# A minibinder for a nuclear transport factor 2 family protein

A lysine set among aromatic side chains marked this site on the target, a nuclear transport factor 2 family protein from Steroidobacteraceae. The starting binder placed its C-terminal tail there and laid its first and third helices against a nearby helix and strand. All structures and binding changes described here were computed, not measured.

Target sequence: MQGNSQISAVVDRYFEGLYKGDVDLLRSVFHPQAQLFGEVRGKPYHNTLDGYLTAVAGRPSPHAKAEPFEMQLLSVEVVNQVASVRARCPMLGLIYIDFLSLANDGTGWRIVNKTFTHVDA

Starting binder: NPPRPTADEIRRLLREFARRYYRYEERRRREGEGGSAEEAAAELAELRRERRRLVRLARQLDGDESREVLREIANVLTPHN

Predicted complex (target, then binder):
């Protein structure tokens, strides 16, 4: 029961971090060893958390660009101490679809993998 | 001879490179065709030189770390959430 609401709380902080470009907030919801995989405009993407946060810190955030906040949690599946989340994140000119894997190792729920693509409106 | 930078120092330089690039792009967008083409070309050339410098520095890192930072350089301007 409460695992689903704990996951939603982590995802809400993730969305706030994306929207504000808040590197500290994003780092707090990711596992330090998290991997990011995906595709953007047909090209494979792979980064570590440090590389991802370097890119976030270097670009204008959606908030800085006065974009509306339109991030949406689409689904949550929880089995014991692992979870899978889908999210829709319209931002910075694209509509991203995230597949997030989360785990709780006793110190809290953290995103251990972000796999993403983008779709047309 | 100056000490070789760490991965963290390269990431700091990469972050600053990205900030400079996005400021350059925003200026180009705002100015359109009314801006100085010579100044824009010079600034883009400096950005490209800095990117090449960061690649050279990353190649000096040990094995796995070098590959990781080179990937970060390649991705720093890639759209993502």

Each step altered the parent, meaning the best binder so far.

1. Asn81Leu replaced the binder's last residue, which hydrogen-bonded to target Tyr52, Asp98 and Lys114 and lay against Met91 and Tyr96. Predicted affinity decreased sharply, and the parent was kept. No reliable binding pose emerged, suggesting that the branched leucine fitted this partly polar site poorly.

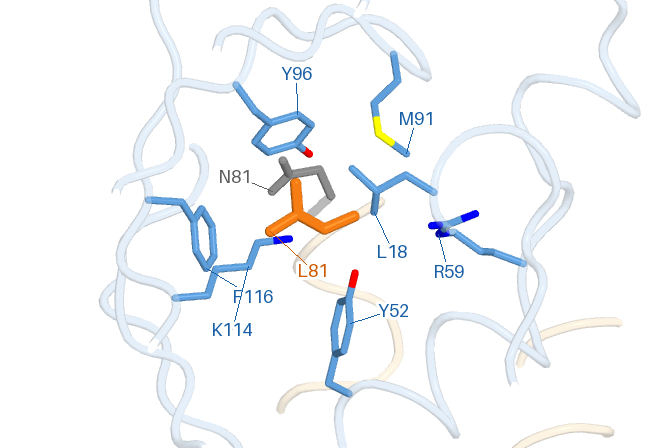
Asn81Leu near target Tyr52, Tyr96 and Lys114, with the old side chain gray, the new one orange and target residues blue. Here and below, any dashes link polar atoms that lie close in one sampled model; a bond that most other predictions lack is treated as absent in the text.

2. Arg15Asn/Arg71Glu changed a first-helix residue resting on target Ala57 and a third-helix residue hydrogen-bonded to target His46. The pair came out behind in the prediction and was dropped. Both contacts survived, and Asn15 added a hydrogen bond to the backbone of target Gly58, so the contacts did not explain the decline.

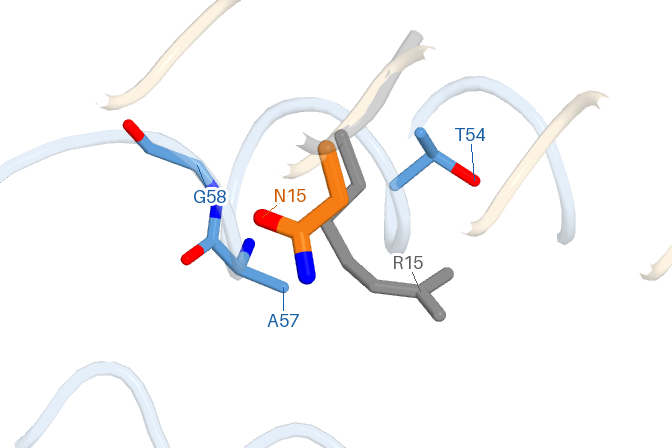
Arg15Asn beside target Thr54, Ala57 and Gly58.

3. Val76Ala shortened a third-helix side chain that sat against target Ala55. The modelled interface deteriorated severely, and valine stayed. No dependable pose was found; valine's extra methyl groups probably filled space that the small target alanine left open.

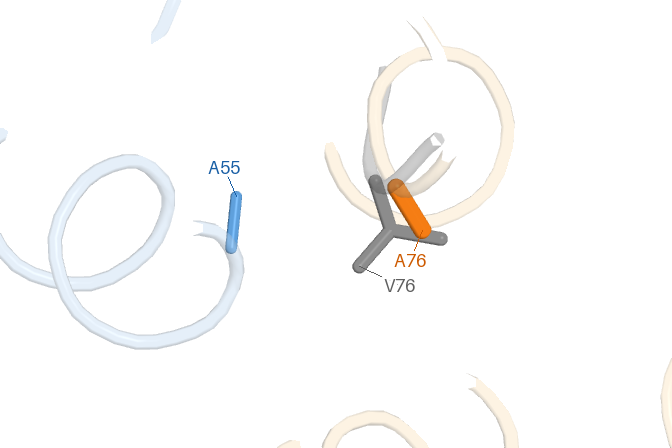
Val76Ala opposite target Ala55.

4. Glu68Lys reversed the charge of a third-helix residue hydrogen-bonded to Thr48 on the target strand. Predicted affinity was essentially unchanged, and the parent remained. Lysine made no lasting target contact, implying that the original bond contributed little.

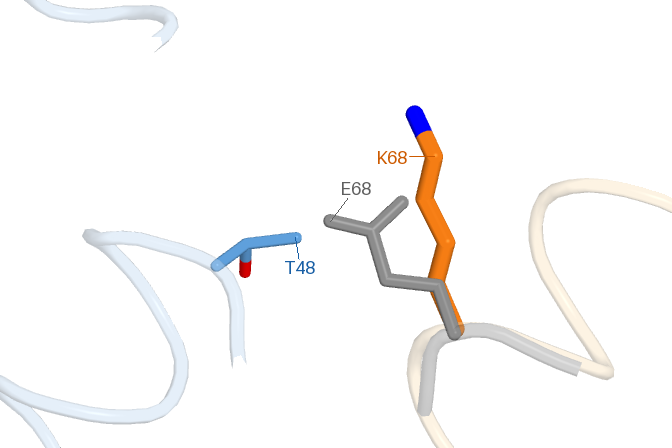
Glu68Lys near target Thr48.

5. Asn75Ser/Val76Ser altered adjacent third-helix residues: asparagine touched target Tyr45 and bonded to the His46 backbone, while valine met Ala55. The variant was expected to be a much weaker binder and was set aside. Ser75 preserved its contacts, but Ser76 did not, and the first helix lost contacts with target Asp50, Thr54 and Gly58. New interactions, including a salt bridge from binder Glu26 to target Lys65, did not compensate. Given step 3, losing valine was the likelier cause.

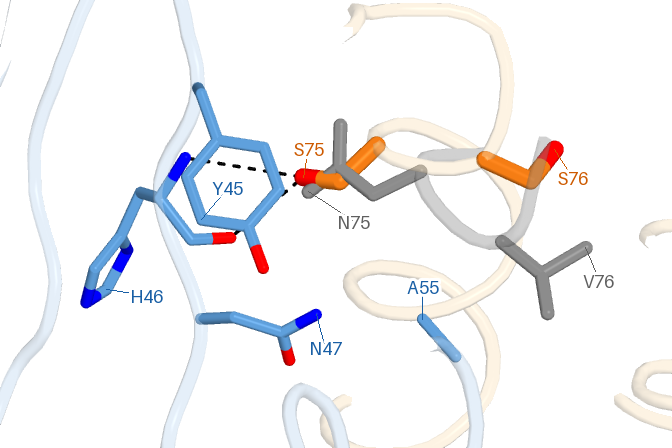
Asn75Ser/Val76Ser with target Tyr45, His46 and Ala55.

6. Arg11Gln removed a positive charge from the first helix, where arginine lay against target Asp50. This was predicted to diminish binding, so arginine was retained. Glutamine only grazed target Asp50 and Thr54, and binder Arg71 lost its hydrogen bond to target His46. Arginine's reach and charge probably suited the acidic neighbor better.

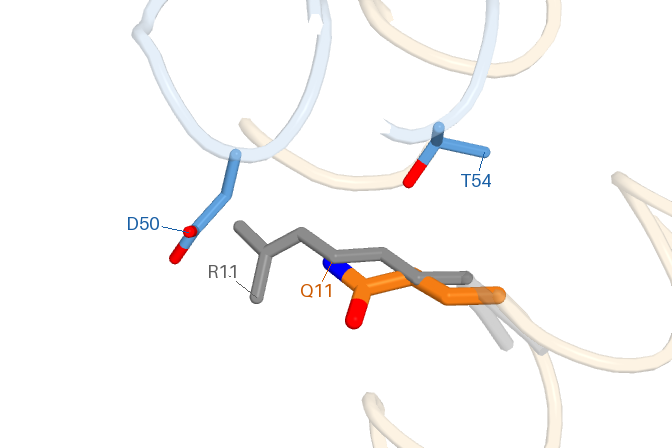
Arg11Gln near target Asp50 and Thr54.

7. Arg11Glu/Arg15Tyr replaced the first-helix arginines touching target Asp50 and Ala57, respectively. Predicted affinity decreased, and neither substitution was kept. Glu11 brought a negative charge close to Asp50, plausibly repelling it. Tyr15 covered target Ala57 and Gly58, while binder Arg19 lost its hydrogen bonds to their backbone. Either substitution could have contributed.

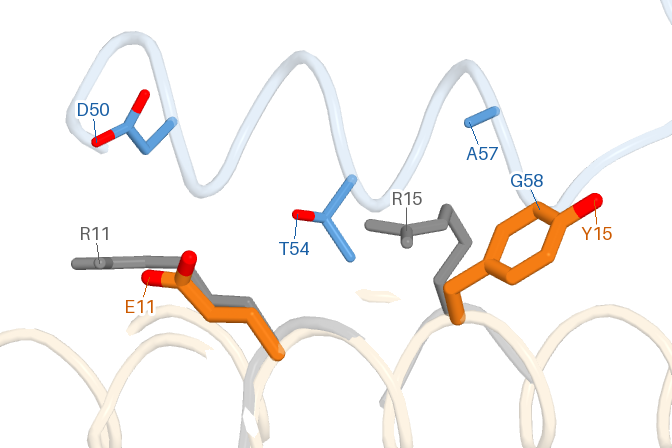
Arg11Glu/Arg15Tyr along target Asp50, Thr54, Ala57 and Gly58.

8. Glu72Leu exchanged a third-helix residue that hydrogen-bonded to target Thr48 and rested on Gly51. The modelled interface deteriorated, leaving the parent in place. Leucine still met Gly51 but lacked the hydrogen bond, and binder Arg11 and Glu68 lost packing against target Asp50 and Thr48. Its shape may have disturbed the seating of the helices.

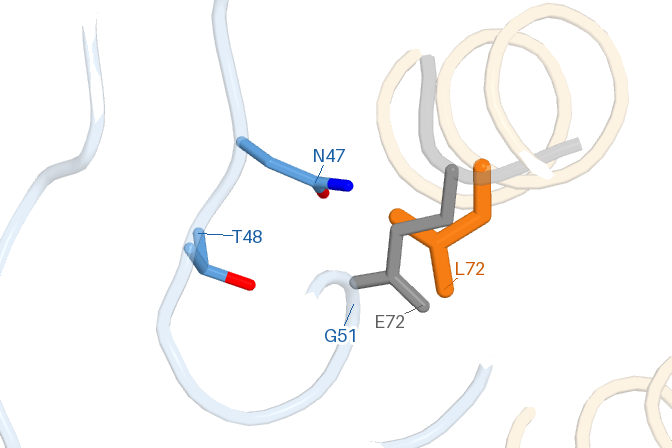
Glu72Leu beside target Thr48 and Gly51.

9. Thr78Arg lengthened a tail residue that touched target Val40 and Tyr45. It came out ahead in the prediction and became the parent. Arginine kept the Tyr45 contact and hydrogen-bonded to the backbone of target Lys43 and Pro44, while binder Pro79 reached target Arg41. Although binder Arg71 lost its bond to target His46, a long donor reaching the strand's carbonyls probably outweighed that loss.

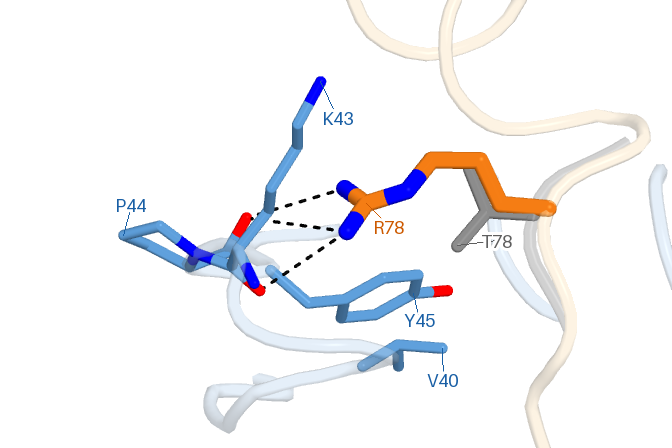
Thr78Arg with target Val40, Lys43, Pro44 and Tyr45.

10. Glu72Val/Asn81Pro changed the third-helix residue resting on target Gly51 and the terminal residue bonded to target Tyr52, Asp98 and Lys114. The pair was predicted to boost binding and was carried forward. Val72 touched both Gly51 and Thr54 of the target. Pro81 kept the backbone hydrogen bonds to Tyr52 and Lys114, gave up the side-chain ones, and nestled against target Tyr96, Asp98, Lys114 and Phe116. Compact side chains may have fitted where leucines had not, but neither substitution was tested alone.

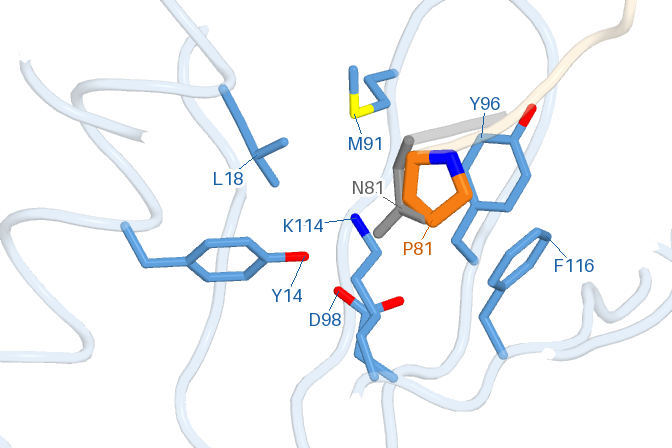
Asn81Pro among target Tyr96, Asp98, Lys114 and Phe116.

11. Arg19Val replaced a first-helix residue that bonded to the backbone of target Ala57 and lay on Gly58. Predicted binding stayed about level, and the parent stood. Valine still touched Gly58 and formed a backbone-to-backbone hydrogen bond with it, perhaps offsetting the lost bond to Ala57.

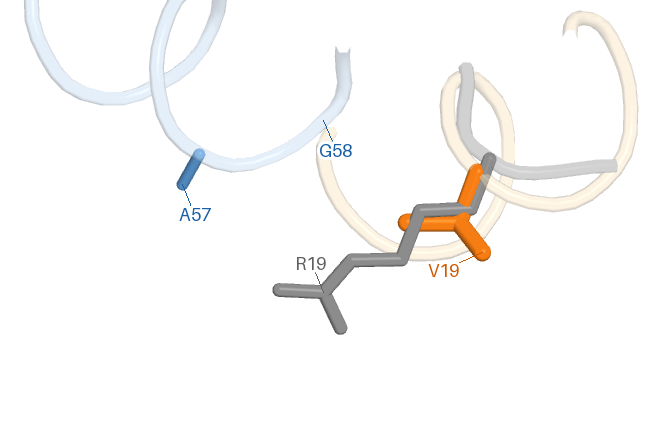
Arg19Val beside target Ala57 and Gly58.

12. Arg15His/Ala18Leu altered first-helix residues lying on target Ala57 and Gly58, respectively. The variant fell far behind in the prediction and was discarded. It had no trustworthy pose. Leucine may have crowded the close approach that alanine made to glycine, although histidine could also have been responsible.

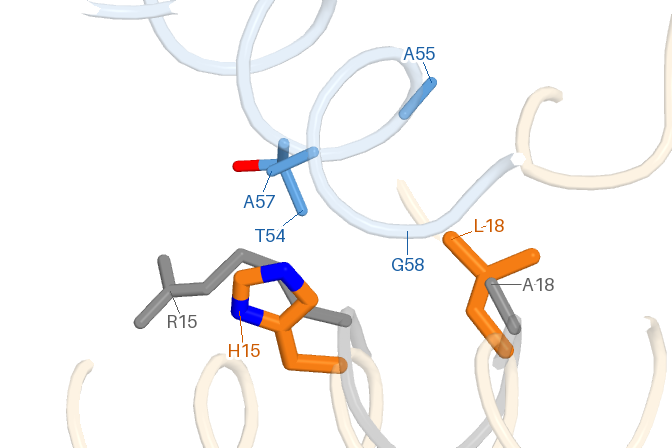
Arg15His/Ala18Leu facing target Thr54, Ala57 and Gly58.

13. Arg78Ile replaced the tail arginine that bonded to the backbone of target Lys43 and Pro44 and touched Tyr45. The result was expected to be a weaker binder, so arginine remained. Isoleucine kept only the Tyr45 contact, supporting the inference that the hydrogen bonds gave arginine its advantage.

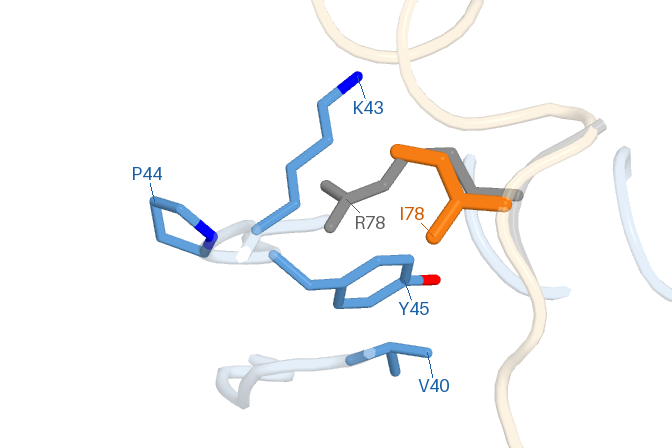
Arg78Ile with target Lys43, Pro44 and Tyr45.

14. Arg15Val shortened the first-helix side chain resting on target Ala57. The modelled interface improved, and this variant became the parent. Valine touched target Thr54 as well as Ala57, probably because its compact nonpolar shape matched their methyl groups.

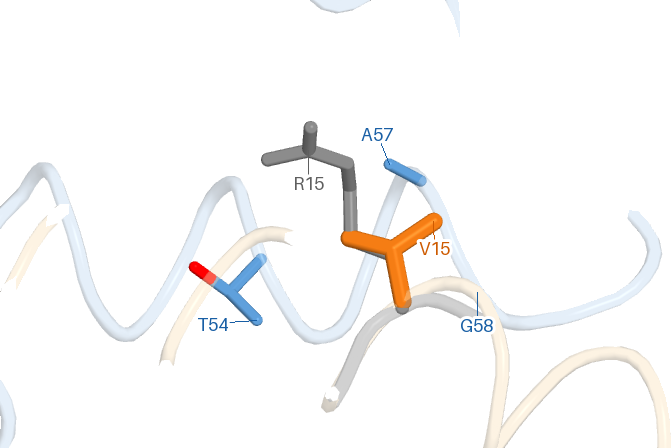
Arg15Val beside target Thr54 and Ala57.

15. Ala74Glu added a charge at a third-helix position with no persistent target contact. Predicted affinity hardly moved, and alanine was kept. Glutamate likewise stayed clear of the target, which may explain the tolerance. Elsewhere, binder Arg78 met the similarly charged target Lys43, and binder Pro79 left target Leu94.

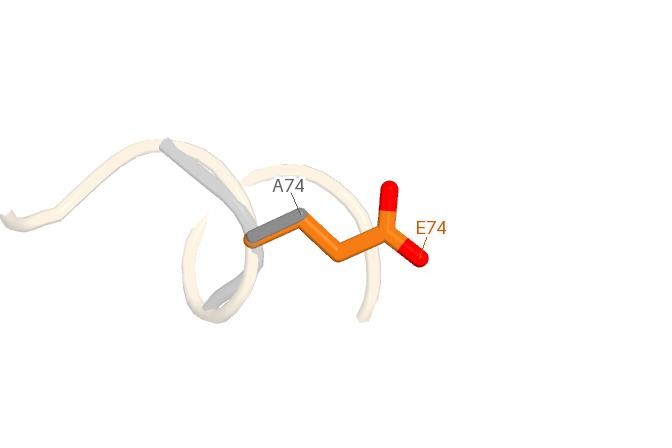
Ala74Glu, with no target residue close enough to draw.

16. Ala37Ser/Leu77Met changed a second-helix residue and a tail residue, neither in sustained contact with the target. Predicted affinity decreased steeply, and the parent was retained. The new residues made no lasting contact either, but binder Val76 left target Ala55, and binder His80 lost its side-chain bond to target Arg59 and its contact with Phe116. The tail gained contacts with target Tyr45, suggesting an indirect shift that could not be assigned to either substitution.

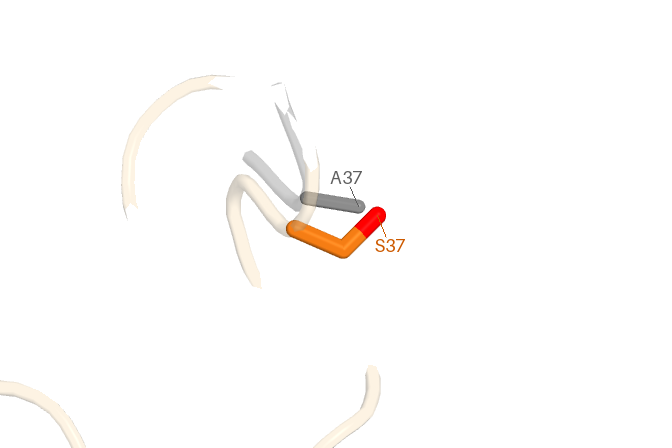
Ala37Ser, with the parent superimposed on the variant's pose and no target residue close enough to draw.

The best design, from step 14, carried Arg15Val/Glu72Val/Thr78Arg/Asn81Pro. It came out far ahead of the starting binder in the prediction, with a confidently modelled interface.

Final binder: NPPRPTADEIRRLLVEFARRYYRYEERRRREGEGGSAEEAAAELAELRRERRRLVRLARQLDGDESREVLRVIANVLRPHP

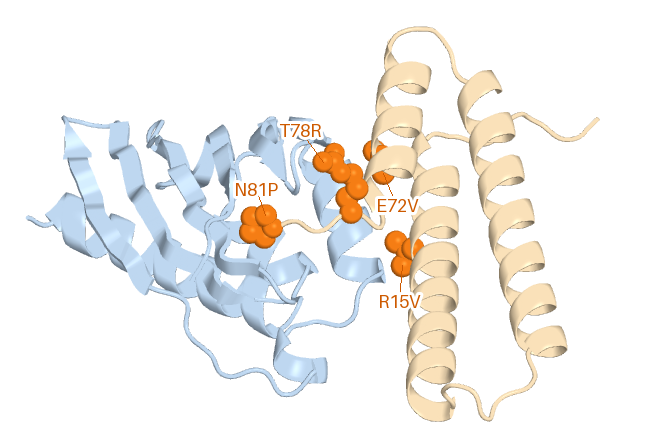
The final complex, with the target pale blue, the binder pale orange and side chains differing from the start as orange spheres.

## What the predictions favor

Against the target helix, the predictions favored compact nonpolar side chains: binder Val76 on Ala55, Val15 on Thr54 and Ala57, and possibly Val72 on Gly51 and Thr54. Arginine was preferred at binder position 11, beside target Asp50, and at position 78, where it could donate hydrogen bonds to the backbone of target Lys43 and Pro44.

At the tail's end, the favored design placed Pro81 against target Tyr96 and Phe116, with backbone bonds to Tyr52 and Lys114, although its benefit was never separated from that of Val72. Binder His80 made extensive contacts but was not varied. Binder positions 19, 68 and 74 tolerated the substitutions tried.

The predictions argued against shrinking binder Val76, removing the positive charge at 11, or using leucine at 72 or 81 or isoleucine at 78. Paired substitutions also suggested caution with bulk at binder position 18, opposite target Gly58, and with changes at 37 and 77, despite their lack of steady target contact.